The target is UPF0102 protein CMM74_00840, from Alphaproteobacteria.

Target sequence: MALSVGKKEYRARYQAWQFGLIAEGLAALMLRLKGYRILARRFRTPSGEIDLAAGRDRTVAFLEVKARSNFTAAAAVTATQHRRIERAAELFLAQYPKFHGFDYHFDLVAVMPWRLPRHLPDAWRQDM

Starting binder: MTEKEQIFFQFQEDLAEIGFNIDWLPENDGGSAEERVKSTAKDALAAAKSYLEKLKKLEEKEKQ

A model of the two together, with the target as the first chain:
């Protein structure tokens, strides 16, 4: 009846890993249902990372997917997170010149257990 | 994890796999956006039907 400490820690790490992967896929599914094409997943650079890049109507959305237990925590945006996704987006656009004439914005997708994902377009606006 | 929870996790994995289907050929014509959305919705519906069938079979098994 006593739980092993190593077994509990392993199960917690495994569940968090699975939830993060599912959250990104659910976010991608929601975007596809909104008419987006998924352009990239986990675009990583030395100075930042984009969880998803999605295109629609000559616009590229660079998205962060935050899986949290509640919306307030998931919807929180920090200046550090903003700078990281901005830096990765600059590199993405440099690697794919076909998007240079497109508009782009930085979005957030909030994923909470047992709820539908929430897409927050243009999460970096001052009225957030 | 219960058998119901395992069936639900499989449903979520099926949905996530649909979401991860990369279609890198970016076209700005917009002419097939509705068709892509309908195709995606059809795949999601199939995943939901599979989930419900698994739940129904589990309930039948537990009544035996």
């Amino acid at each position: 009846m006593a739980l092993s400490v190593g077994k509990k820690e392993y199960r917690a790490r495994y569940q968090a890993w699975q939830f993060g992967l599912i959250a990104e896929g659910l976010a991608a599914l929601m975007l596809r249902l909104k008419g987006y094409r998924i352009l990239a997943r986990r675009f990583r650079t030395p100075s930042g990372e984009i969880d998803l890049a999605a295109g629609r109507d000559r616009t590229v959305a660079f998205l962060e997917v935050k899986a949290r237990s509640n919306f307030t925590a998931a919807a929180a945006v920090t200046a550090t997170q903003h700078r990281r996704i901005e830096r990765a987006a600059e590199l993405f656009l440099a690697q794919y010149p076909k998007f240079h004439g497109f508009d782009y914005h930085f979005d957030l997708v909030a994923v909470m257990p047992w709820r539908l994902p929430r897409h927050l377009p243009d999460a970096w606006r001052q009225d957030m | 994890m219960t058998e119901k929870e395992q069936i639900f996790f499989q449903f979520q994995e099926d949905l996530a796999e649909i979401g991860f289907n990369i279609d890198w050929l970016p076209e700005n014509d917009g002419g097939s956006a509705e068709e892509r959305v309908k195709s995606t919705a059809k795949d999601a519906l199939a995943a939901a039907k599979s989930y419900l069938e698994k739940l129904k079979k589990l309930e039948e098994k537990e009544k035996q």

Every structure and binding outcome here is a computed prediction, with no measured affinity behind it.

Q: In which direction does changing the binder's Leu15 to Ile push predicted binding?

A: Downward. In the first helix, Leu15 rests against the target's Leu26 and Leu29, whereas the Ile candidate has no reliable pose. Ile is just as hydrophobic but branches nearer the backbone, which may suit the helix or this patch less well. The starting design remains the incumbent.

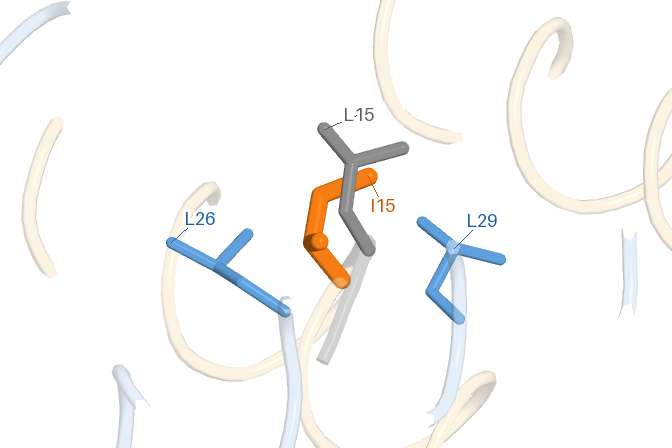
Leu15 to Ile beside the target's Leu26 and Leu29, with the old side chain gray, the new one orange and target residues blue. These views use one predicted model apiece and draw its polar contacts as dashes; the discussion ignores those that don't recur across predictions.

Q: Is a candidate with Trp24 to Leu and Leu25 to Asp predicted to bind worse than the incumbent?

A: No, better, and both changes carry forward. In the binder's loop, Trp24 lay against the target's Leu39 and Tyr96, and Leu25 grazed its Arg37. Neither replacement holds a steady contact here. The binder's Ile22 gains packing on the target's Arg32, but the contacts do not really explain the improvement.

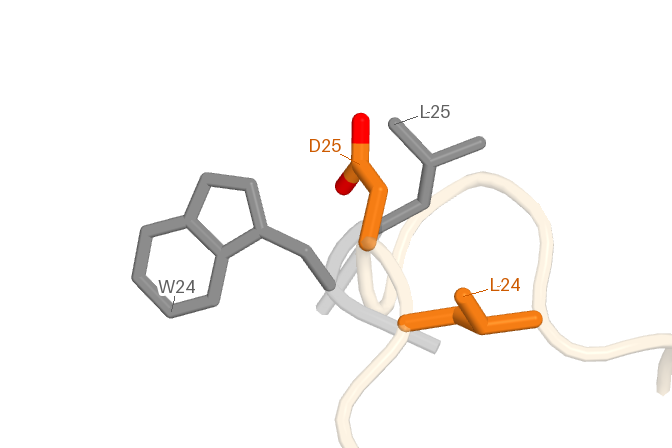
Trp24 to Leu and Leu25 to Asp, with the old binder laid onto the new pose and no target residue near enough to draw.

Q: Can a candidate with Phe9 to Tyr and Arg36 to Pro out-bind the incumbent?

A: No, it is predicted to fall far short, with no dependable pose. Phe9, in the first helix, only brushed the target's Ile22. Arg36, in the second, hydrogen-bonded to the backbone of the target's Gly35 and leaned on its Arg37 despite their like charges. Proline cannot make that bond and may distort the helix, though either change could be responsible.

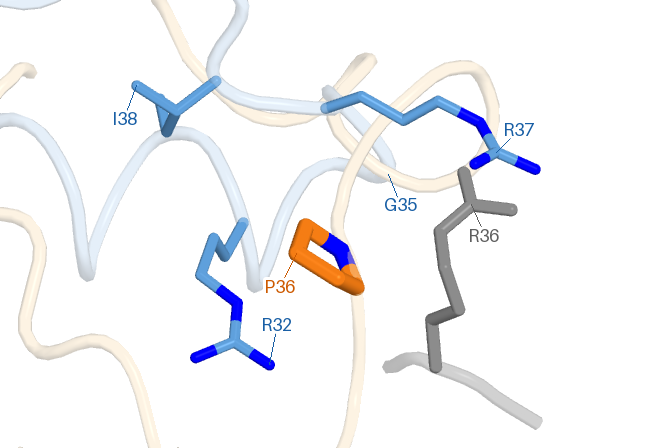
Arg36 to Pro, laid onto the earlier pose, near the target's Arg32, Gly35, Arg37 and Ile38.

Q: Do Pro26 to Asp and Val37 to Asp compromise predicted binding?

A: Yes, severely, and no trustworthy pose emerges. Pro26, in the loop, skimmed the target's Arg37, while Val37, in the second helix, sat on its Leu33. A charge against that leucine is plausibly costly, and losing proline may also loosen the loop.

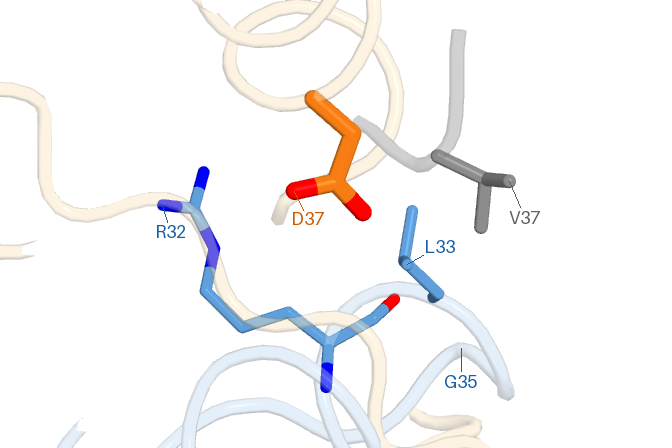
Val37 to Asp, laid onto the earlier pose, near the target's Arg32, Leu33 and Gly35.

Q: Which way do Gln12 to Leu and Glu13 to Lys move predicted binding?

A: Upward, making this candidate the incumbent. These first-helix positions keep their contacts: 12 lightly touches the target's Ile22 and Leu26, and 13 packs against its Ile22. The binder's Asp25 gains a backbone hydrogen bond to the target's Arg37. Leucine may suit the oily surroundings better than glutamine, but neither change can take sole credit.

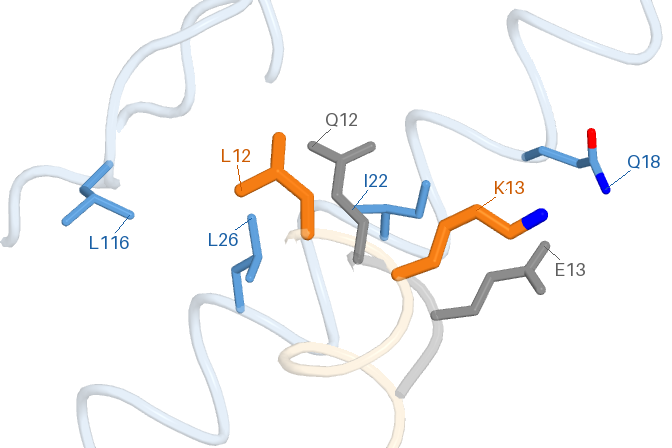
Gln12 to Leu and Glu13 to Lys near the target's Gln18, Ile22, Leu26 and Leu116.

Q: Is a candidate with Met1 to Leu and Arg36 to Ser a weaker predicted binder than the incumbent?

A: Yes, much weaker. The binder's first residue loses a faint touch on the target's Trp114. Ser36 gives up arginine's contacts with the target's Gly35 and Arg37 and only grazes its Arg32. Backbone hydrogen bonds from the binder's Gly19, Asp25 and Pro26 also vanish. Arg36 may help hold the loop against the target, although it is not tested alone.

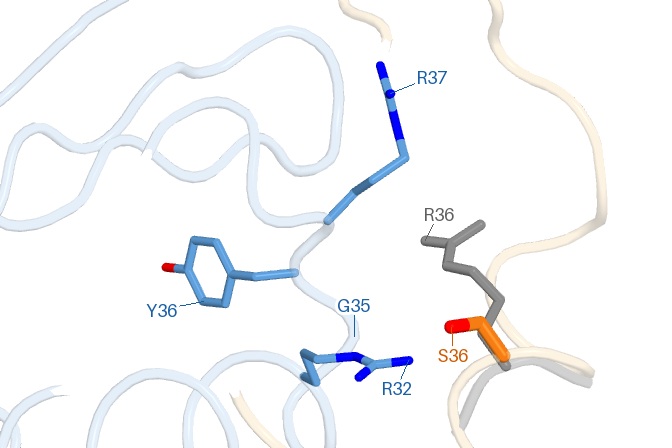
Arg36 to Ser near the target's Arg32, Gly35, Tyr36 and Arg37.

Q: Can Phe20 to Ile with Thr40 to Tyr beat the incumbent?

A: No, the candidate falls short in the prediction. At the end of the first helix, Phe20 covered the target's Glu24, Gly25, Ala28 and Arg41; Ile20 makes only a backbone hydrogen bond to that arginine. In the second helix, Tyr40 keeps threonine's hydrogen bond to the target's Arg32 but packs on Leu29 and Arg32 instead of Leu33. Lost packing at 20 or extra bulk at 40 could explain the decline.

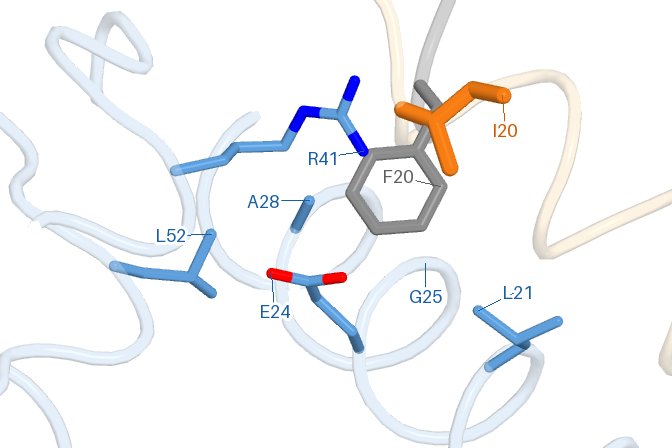
Phe20 to Ile near the target's Glu24, Gly25, Ala28 and Arg41.

Q: Do Ala16 to Thr and Gly19 to Gln harm predicted binding?

A: Yes, greatly. Both enlarge small residues in the first helix. Position 16 shifts from the target's Ile22 and Gly25 to its Gly25 and Leu26. Gly19 made a backbone hydrogen bond to the target's Arg32; Gln19 also bonds to it and packs on Ala28, Leu29 and Arg32. Yet the binder's Leu15 loses the target's Leu26, suggesting that the added bulk disturbs a close fit between helices.

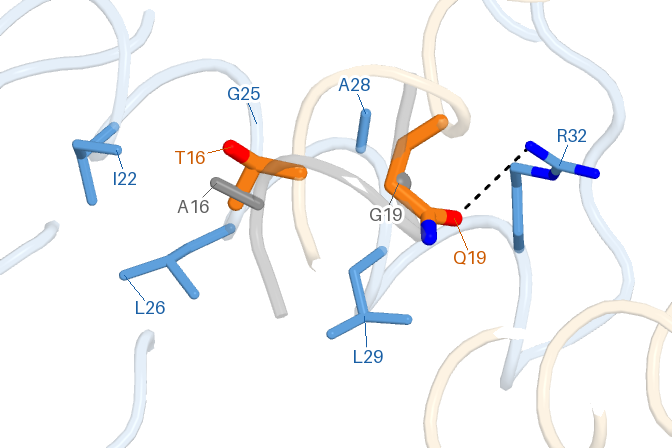
Ala16 to Thr and Gly19 to Gln near the target's Ile22, Gly25, Leu26, Ala28, Leu29 and Arg32.

Q: In which direction do Asp29 to Tyr and Thr40 to Val push predicted binding?

A: Nowhere; it stays about level, and the incumbent is kept. Asp29, in the loop, hardly reached the target's Arg37. Tyr29 spreads across its Arg37, Leu39, Arg56, Phe99 and their neighbours, adding hydrogen bonds. Val40 keeps packing on the target's Leu33 and rests on Arg32, but cannot hydrogen-bond as threonine did. The binder's Gly19 and Pro26 lose backbone bonds too, so gains and losses may cancel.

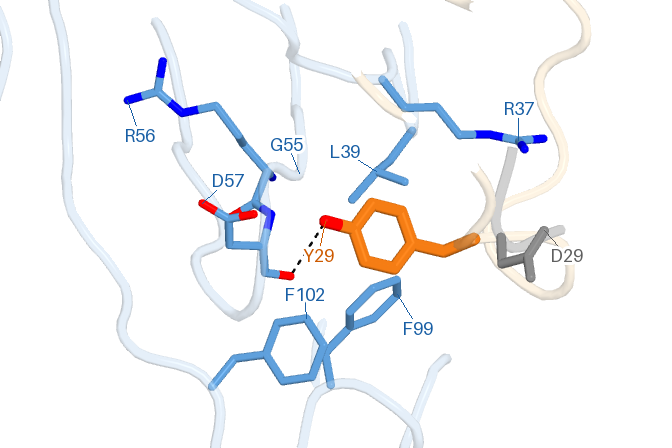
Asp29 to Tyr near the target's Arg37, Leu39, Gly55, Arg56, Asp57, Phe99 and Phe102.

Q: Is a candidate with Leu12 to Gln and Leu24 to Trp expected to bind worse than the incumbent?

A: Yes, it is worse. Both changes restore starting residues. Gln12 packs on the target's Ile22, which leucine only brushed. Leu24, which in the incumbent lies against the target's Ile38 and Arg41, gives way to a tryptophan on Leu39, Tyr96, Lys98 and Phe99. New salt bridges form, but the binder's Gly19 and Asp25 lose backbone hydrogen bonds. The large ring may draw the loop into a less favorable position.

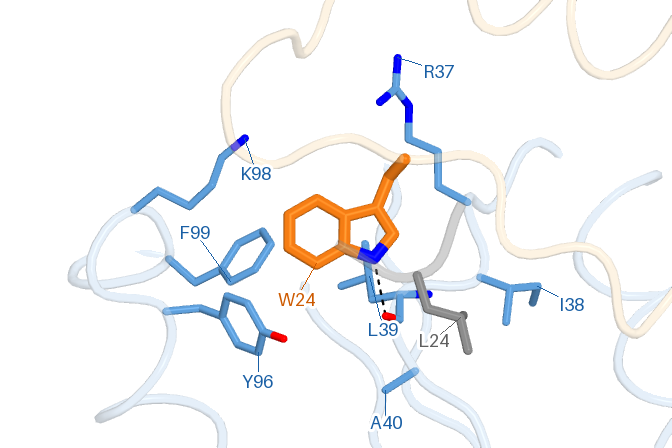
Leu24 to Trp, with the old binder laid onto the new pose, near the target's Ile38, Leu39, Tyr96, Lys98 and Phe99.

Q: Can a candidate with Phe20 to Leu out-bind the incumbent?

A: Yes, it is predicted to, and the change carries forward. Leu20 retains the target's Glu24, Gly25 and Arg41, though not Ala28. In the loop, the binder's Leu24 gains the target's Ala40 and Pro26 gains its Phe92, while Val37 in the second helix leaves its Leu33. A smaller hydrophobic side chain that still covers this spot may let the loop settle closer.

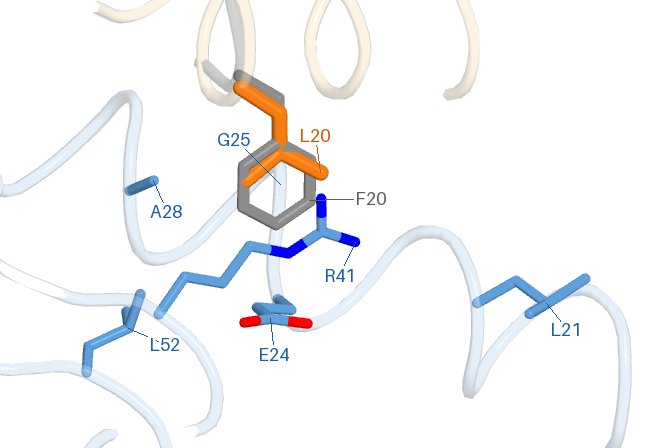
Phe20 to Leu near the target's Glu24, Gly25, Ala28 and Arg41.

Q: Do Leu12 to Glu and Gly19 to Tyr compromise predicted binding?

A: Yes, by a wide margin. Leu12 now packs on the target's Ile22, whereas Glu12 merely skims Ile22 and Leu26, bringing a charge to an oily surface. Tyr19 lies on the target's Leu29 and Arg32, but the binder's backbone bonds to Arg32 from positions 18 and 19 disappear. As with Gln19, crowding is plausible, though the paired change clouds the cause.

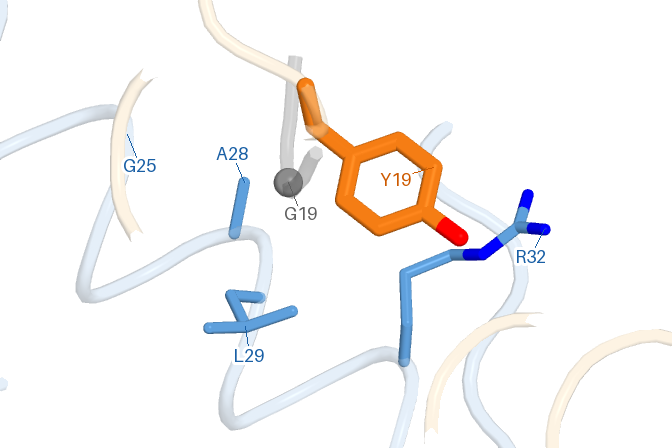
Gly19 to Tyr near the target's Gly25, Ala28, Leu29 and Arg32.

Q: Where do Leu15 to Phe and Asp25 to Ile take predicted binding?

A: Sharply downward. Phe15 meets the same target residues as leucine, Leu26 and Leu29. Ile25 has no steady contact, losing Asp25's backbone hydrogen bond to the target's Arg37, and the binder's Leu24 slips off the target's Ile38 and Ala40. A poorly fitting ring, a reshaped loop or both may be responsible.

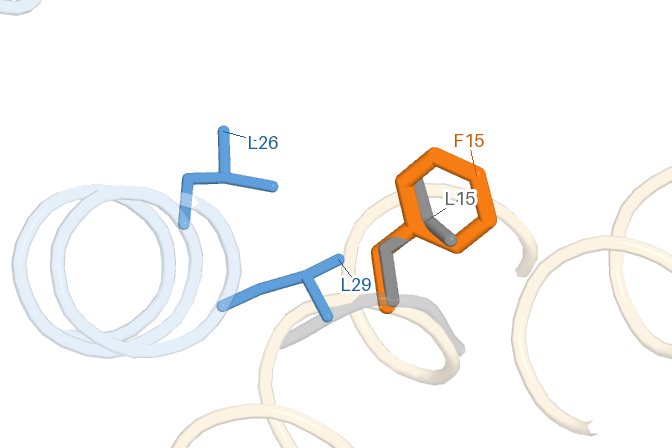
Leu15 to Phe beside the target's Leu26 and Leu29.

Q: Is a candidate with Asp23 to Asn and Leu24 to Arg a poorer predicted binder than the incumbent?

A: Yes, it is poorer. Asn23 loses a marginal touch on the target's Ile38. Arg24 abandons leucine's packing on the target's Ile38, Ala40 and Arg41 and ends up near its Arg32. Removing a negative charge and adding a positive one probably suits this arginine-rich surface badly.

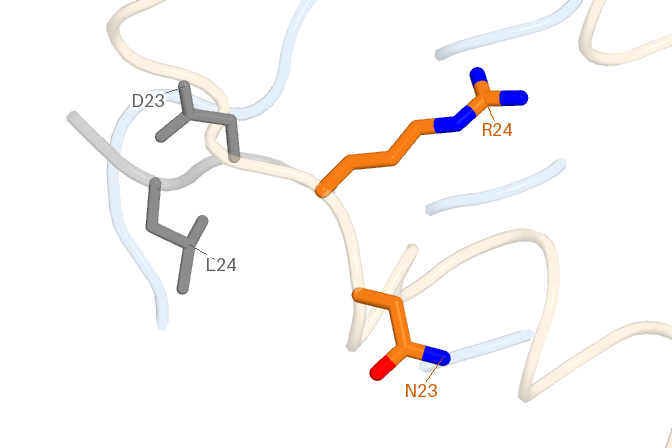
Asp23 to Asn and Leu24 to Arg, with the old binder laid onto the new pose and no target residue near enough to draw.

Q: Can a candidate with Leu20 to Ser outdo the incumbent?

A: No, its predicted binding is weaker. Ser20 hydrogen-bonds to the target's Arg41 but gives up packing on Glu24, Gly25 and Arg41. The binder's Ile22 also leaves the target's Arg32 and Ile38. A polar bond apparently cannot replace leucine's hydrophobic cover.

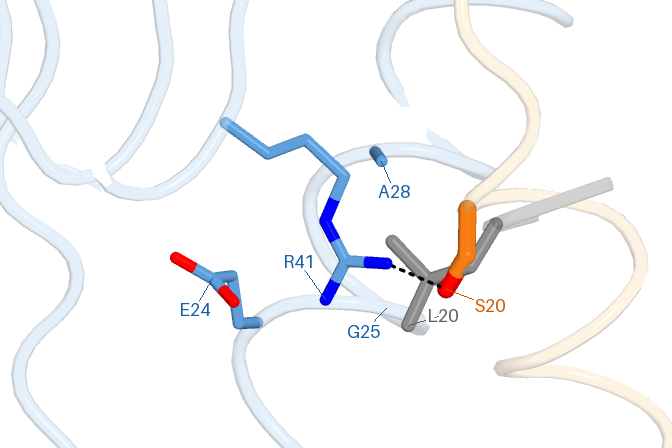
Leu20 to Ser near the target's Glu24, Gly25, Ala28 and Arg41.

Q: Do Leu24 to Ala and Asp25 to Tyr weaken predicted binding?

A: Yes, they do. Neither new residue keeps a steady contact, so packing on the target's Ile38, Ala40 and Arg41 goes, along with position 25's backbone bond to its Arg37. The binder's Pro26 also loses the target's Phe92 and Tyr96. Alanine may be too short to anchor the loop, though tyrosine could contribute.

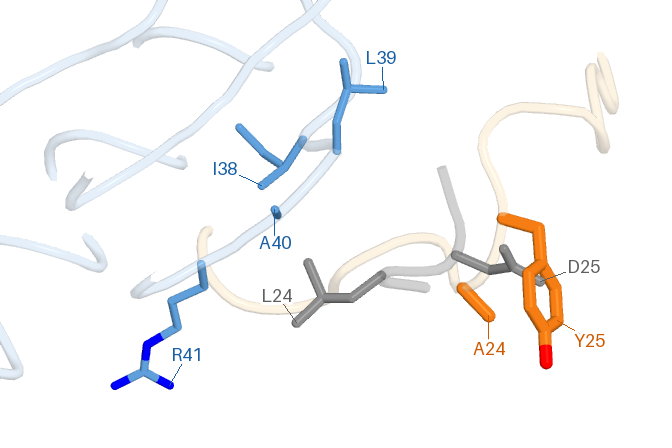
Leu24 to Ala and Asp25 to Tyr near the target's Ile38, Leu39, Ala40 and Arg41.

The best design overall carries Gln12 to Leu, Glu13 to Lys, Phe20 to Leu, Trp24 to Leu and Leu25 to Asp. It has a confidently modelled interface and is predicted to bind far better than the start.

Final binder: MTEKEQIFFQFLKDLAEIGLNIDLDPENDGGSAEERVKSTAKDALAAAKSYLEKLKKLEEKEKQ

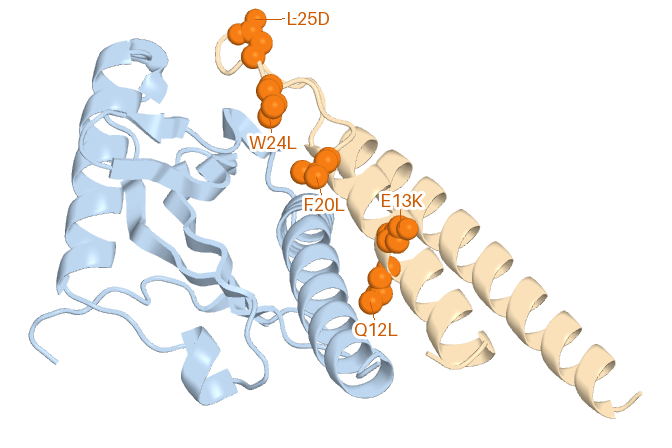
The final complex, with the target pale blue, the binder pale orange and side chains that differ from the start as orange spheres.

The predictions favor a binder helix fitted closely against the target's Ile22, Gly25, Leu26 and Leu29. Single changes give the clearest evidence: leucine beats isoleucine at binder position 15, and beats both phenylalanine and serine at 20. Paired changes suggest keeping Leu12 and Lys13 over the target's Ile22, Ala16 small, and glycine at 19, where the backbone bonds to the target's Arg32.

In the loop, they favor Ile22 and Leu24 packed around the target's Ile38, Asp25 with its backbone bonded to the target's Arg37, and Pro26 against its Leu39, Phe92, Tyr96 and Phe99. In the second helix, they support keeping Arg36 on the target's Arg37, an uncharged residue at 37, and a compact one such as threonine at 40, by the target's Arg32 and Leu33.

They argue against bulk at binder positions 16 and 19, negative charge facing the target's hydrophobic patches, and a very large, very small or positive side chain at 24. Extra contacts alone are a poor guide, since several candidates add them with no gain in predicted binding.